Mutating a minibinder against the sulfur carrier protein ThiS

The binder covers a surface of bacterial ThiS made of beta strands and their adjoining loops, where hydrophobic side chains lie among charged ones. All structures and binding outcomes described here come from computation, not from measurement.

The target sequence: MQIKINGKMKNLEYSEISLKKLLYLLDMGDKGIAVELNGEIIRKDSFESTILKEGDVLEIVHIVGGG

The starting design, a minibinder of 87 residues: MRLIEVFRIHVDAADEALPGKHEFYRRLLERAEAIGEDRLSPDMRELIAMATRILFLKIHRAYPDEPGKVRELRAILRENGLGVEVQ

Modelled complex:
Amino acid sequence: MQIKINGKMKNLEYSEISLKKLLYLLDMGDKGIAVELNGEIIRKDSFESTILKEGDVLEIVHIVGGG
Amino acid sequence: MRLIEVFRIHVDAADEALPGKHEFYRRLLERAEAIGEDRLSPDMRELIAMATRILFLKIHRAYPDEPGKVRELRAILRENGLGVEVQ
């Protein structure tokens, strides 16, 4: 499937994948990350239950410091 | 600086950087302002903090050749405990 991540198209050899698994494959654990999917913010508690599909748009940013 | 004010600064910058592409954030700001800084729940404060950080990423991507403007927004984030790492 194709999804856009931080403004770049990515081809993934999956028909579906959870957000948590995608972050793992991108070598980005689930700590200190803010994520937007299709214009809406996804909280960490929803990473595993959020299933990505063809045409999804993700914005992922790493949080710096204790905040 | 207060959390709502930091967020407002970024939403206002997004009006120029992301015209018509930040409606969720504008609406969240309106909701936060209607509630008021002192009445925001911990969950709402966390949502606003995440929203501000993501908005910065999107603004940063829209202005790769204007480092002064982006640098100022980044500094505001860091000074208020909302720092992010972007390349």

Each trial mutates the working design, the best so far, and is compared with it.

What does Y25H do in the binder's second helix?

Result: It is predicted to be neutral, and Y25 stays. Histidine keeps tyrosine's hydrogen bond to target E36 but no longer packs against that residue, while a few packing contacts shift elsewhere. Either ring can apparently serve as a partner for the carboxylate.

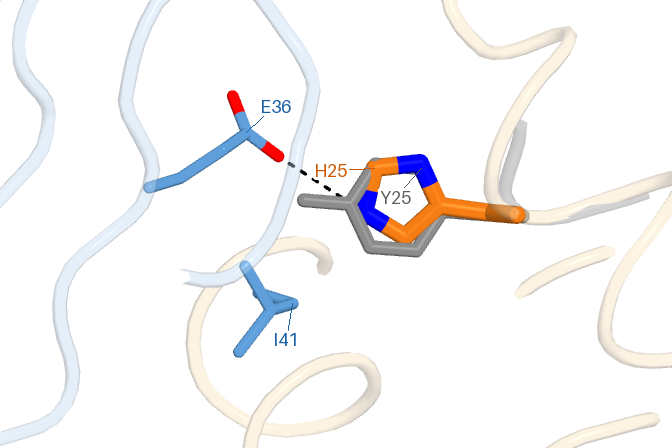
Y25H beside target E36 and I41, with the old side chain gray, the new one orange and target residues blue. These views use one predicted model apiece and draw its polar contacts as dashes; some don't hold up in repeat predictions, and the text doesn't count them.

How does M50L fare in the third helix?

Result: It ranks about level with the working design and is not kept. Leucine lies against target A34 and I41 as methionine does, so both seem to suit this hydrophobic patch. Binder E46 gains a salt bridge to target R43, with no evident net benefit.

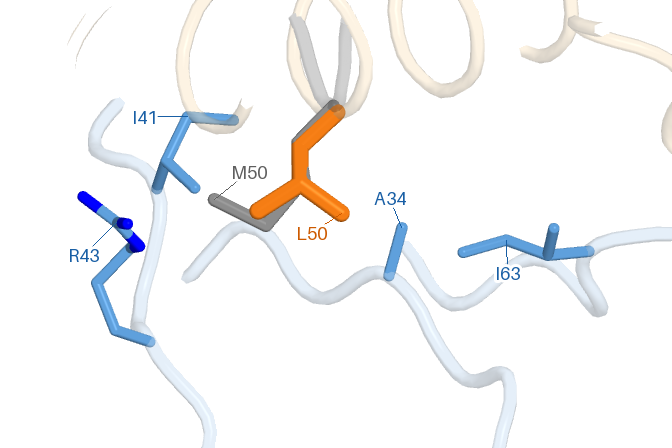
M50L near target A34, I41, R43 and I63.

What if the next residue changes too, in M50L + A51S?

Result: The pair is predicted to strengthen binding, and both mutations enter the working design. L50 still covers target A34 and I41, and serine, like alanine, only grazes I41. Binder Y25, E46 and I54 gain contacts with target I41, R43 and E59 respectively, while binder R61 loses a hydrogen bond to the backbone of target N6. Since M50L alone is neutral, serine appears to make the difference, though its own contacts do not show how.

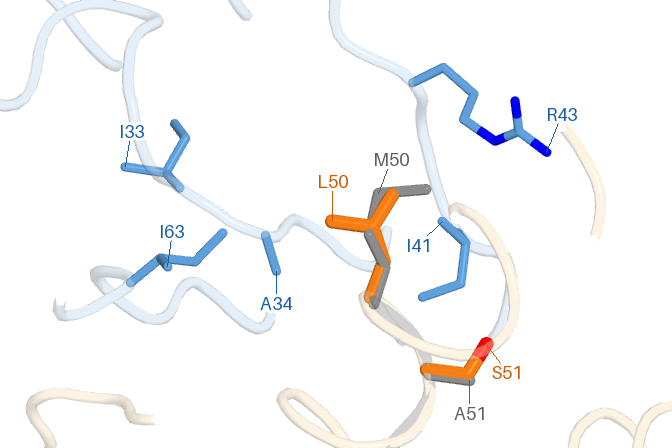
M50L + A51S with target A34, I41 and R43.

What follows from L50E + I54V, in the middle of the same helix?

Result: The variant is far less likely to bind, by the model, and cannot be placed reliably on the target. In the working design, both residues touch target A34 and I41, and I54 also reaches V35, E36 and E59. Burying a charge and shortening a central side chain could each be costly, but this trial cannot separate them.

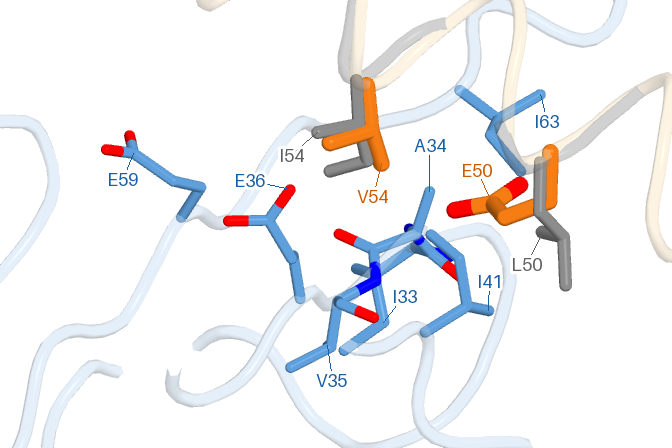
L50E + I54V laid onto the earlier design's pose, near target A34, V35, E36, I41 and E59.

Does E46N, which trades an acid for a shorter amide, matter?

Result: It scores below the working design. The salt bridge to target R43 disappears, and asparagine finds no lasting contact in its place, which suggests that the charge pair is useful.

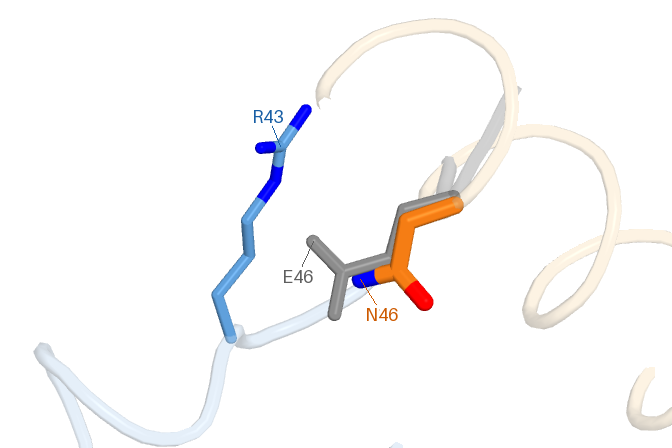
E46N beside target R43.

What about reversing a charge in the third helix with R53E?

Result: This is predicted to weaken binding greatly, and no dependable bound arrangement emerges. R53 rests against target I63, probably through its long aliphatic stem. Glutamate is shorter and brings negative charge toward a surface that already carries several acids, and either feature may contribute.

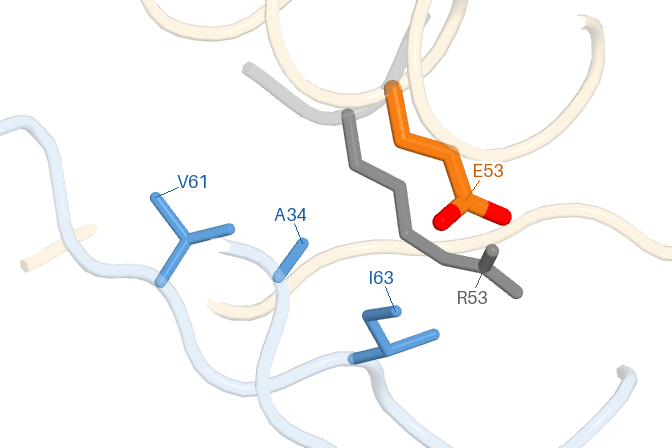
R53E near target A34, V61 and I63.

How does the binder's C-terminal loop respond to E85S?

Result: The ranking is essentially unchanged, so E85 remains. Both residues make a backbone-to-backbone hydrogen bond with target H62, which likely explains why the side chain matters little.

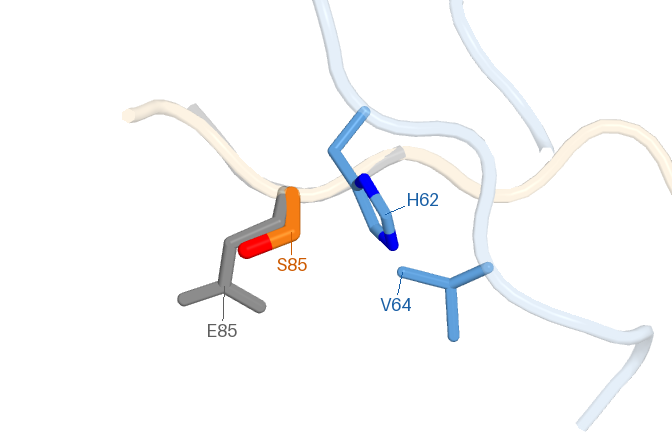
E85S alongside target H62 and V64.

What happens when helix and loop change together, in S51P + V84H?

Result: The variant ranks far lower, and its position on the target is uncertain. In the working design, S51 hardly reaches target I41, while V84 sits against target V61. Proline may distort the helix, and histidine may fit a hydrophobic contact poorly; neither is tested alone.

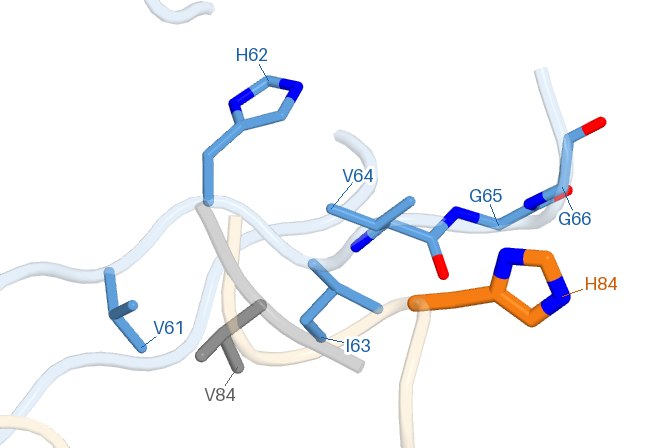
V84H laid onto the earlier design's pose, near target V61, H62, I63 and V64.

And E46R + L47S, early in the third helix?

Result: The pair is predicted to be strongly deleterious. R46 puts a positive charge near target R43 in place of a salt bridge, and S47 gives up leucine's packing on target I41. Binder D43 now pairs with R43, while binder L57 loses touch with target E59. Repulsion and lost hydrophobic contact are both plausible causes.

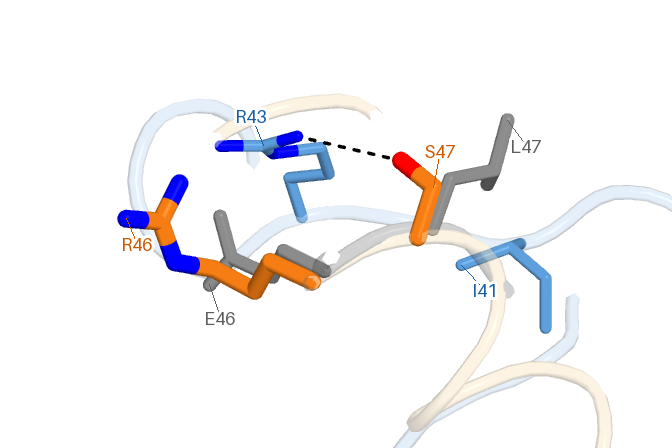
E46R + L47S facing target I41 and R43.

What does a positive charge do when introduced by L50K?

Result: The design becomes less likely to bind, by the model. Lysine keeps leucine's contact with target A34 but loses I41. Binder D43 and E46 lose their bonds to target R43, and binder V84 leaves target V61, although binder R61 regains its hydrogen bond to target N6. A charged tip seems ill suited to a hydrophobic patch next to an arginine.

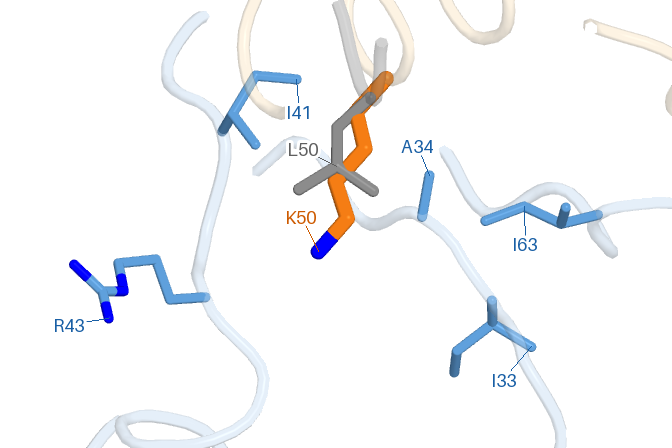
L50K among target A34, I41, R43 and I63.

Where does S51D rank?

Result: It comes out about even, and serine stays. Aspartate packs against target I41 more than serine does, but sits near the like charge of target E36. Binder F24, Y25 and I54 lose contact with I41, while binder D43 and R61 gain polar bonds to target R43 and N6. The gains and losses may cancel.

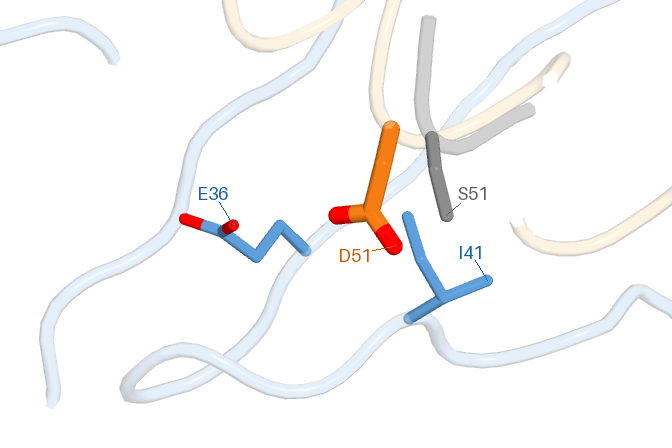
S51D near target E36 and I41.

What comes of exchanging one basic residue for another with R61K?

Result: The exchange is predicted to weaken binding. At this end of the third helix, lysine preserves the salt bridge with target E59 but loses the packing on target N6 and G7. Arginine's reach and flat guanidinium group appear to offer something beyond charge.

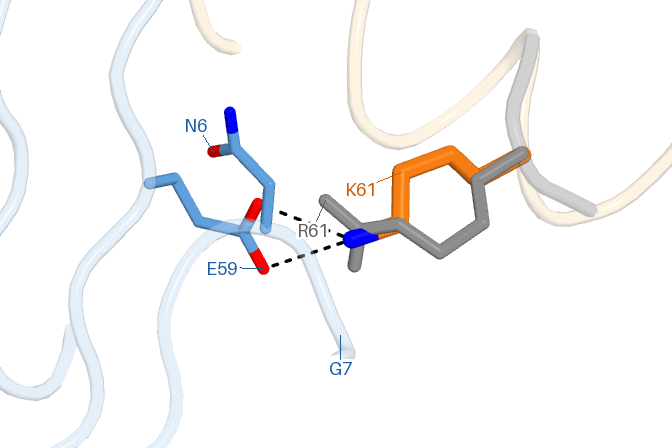
R61K with target N6, G7 and E59.

What does Y25H do now that L50 and S51 are present?

Result: It scores above the working design and is carried forward. Histidine retains the hydrogen bond to target E36 and the contact with I41, shedding only the packing on E36, and binder D43 gains a salt bridge to target R43. The same mutation is neutral in the starting design, so its value seems to depend on its surroundings.

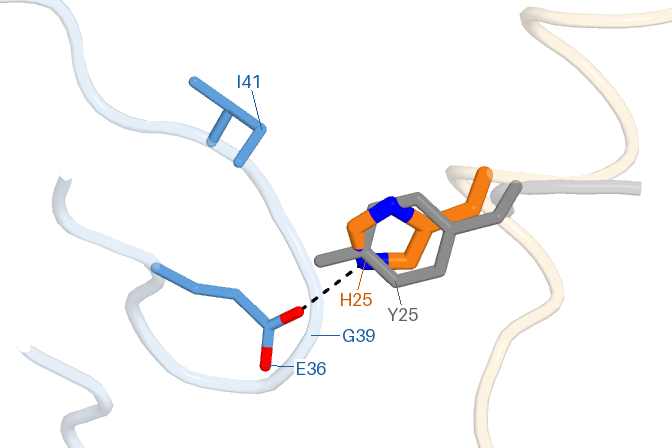
Y25H near target E36, G39 and I41.

Does one extra carbon in the C-terminal loop, from V86I, change anything?

Result: It is predicted to be beneficial, and I86 joins the working design. Valine and isoleucine both merely brush target V61, so the contacts leave the gain unexplained.

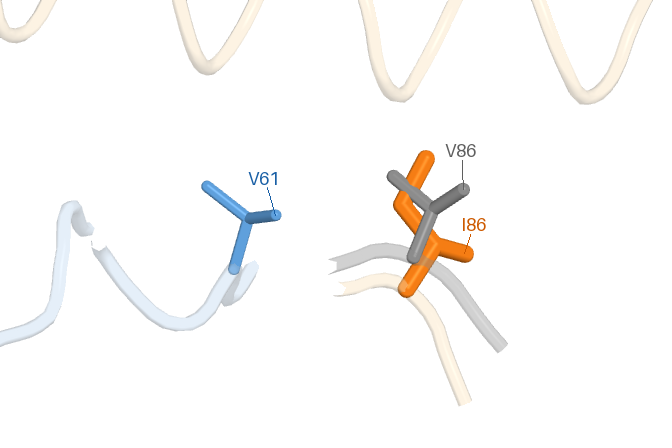
V86I beside target V61.

How about V84D in the same loop?

Result: It scores far below the working design, with no trustworthy placement on the target. Valine's partner is the hydrophobic target V61, and a carboxylate there would probably have to shed water without gaining a polar partner.

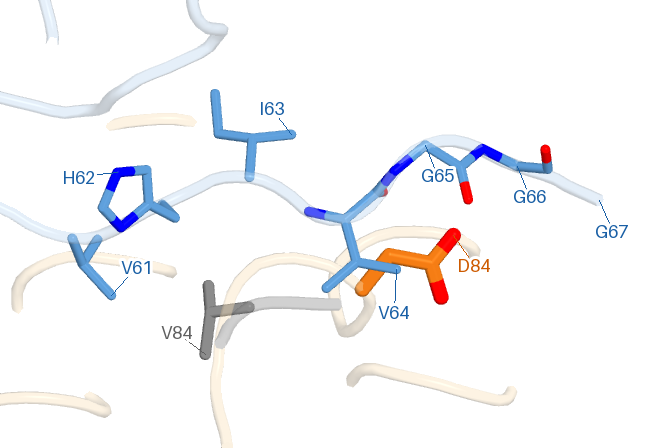
V84D laid onto the earlier design's pose, along target V61 to G67.

What if S51A returns that position to its starting residue?

Result: The variant ranks far lower, and S51 is retained. Alanine packs on target I41, which serine only skims, but binder H25 loses its packing on I41 and binder K58 its packing on target E36. Serine may help arrange its neighbors, although these small shifts hardly account for so large a drop.

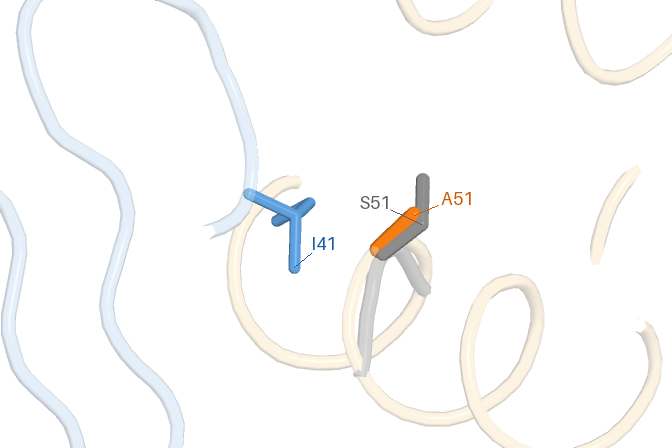
S51A next to target I41.

The best design overall carries Y25H + M50L + A51S + V86I. It ranks far higher than the start, and its interface is predicted with confidence.

Its sequence: MRLIEVFRIHVDAADEALPGKHEFHRRLLERAEAIGEDRLSPDMRELIALSTRILFLKIHRAYPDEPGKVRELRAILRENGLGVEIQ

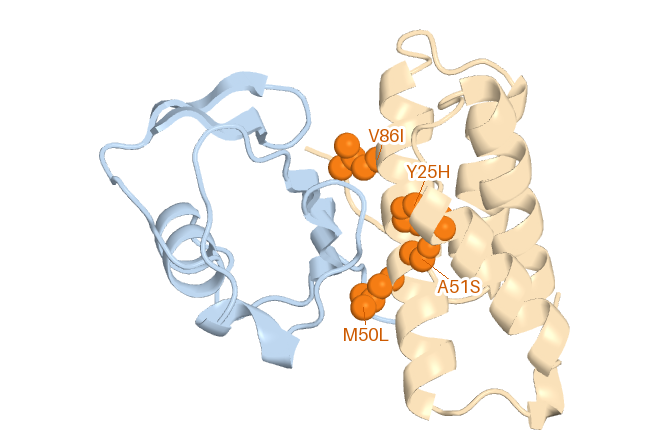
The whole final complex, with the target pale blue, the binder pale orange and side chains that differ from the start as orange spheres.

What, then, does ThiS want from a binder? The predictions favor hydrophobic side chains over target A34 and I41, supplied by binder L50 and I54, with F24 and L47 also on I41. Binder L57 and V84 cover target V61, and isoleucine is preferred to valine at binder position 86. Nearby, binder G83 and E85 bond through their backbones to target V64 and H62, and serine serves equally well at 85.

Around this center, the predictions favor complementary polar groups: acidic binder D43 and E46 for target R43, binder H25 and K58 for target E36, and binder R61 for target E59, N6 and G7. They also favor arginine over glutamate at binder position 53, against target I63, and a small polar residue such as serine over alanine at 51. They argue against lysine at binder position 50 or 61, aspartate at 84 and removal of the acid at 46. Proline at 51, glutamate at 50 and smaller side chains at 47 or 54 are also suspect, though the evidence for those comes only from paired mutations.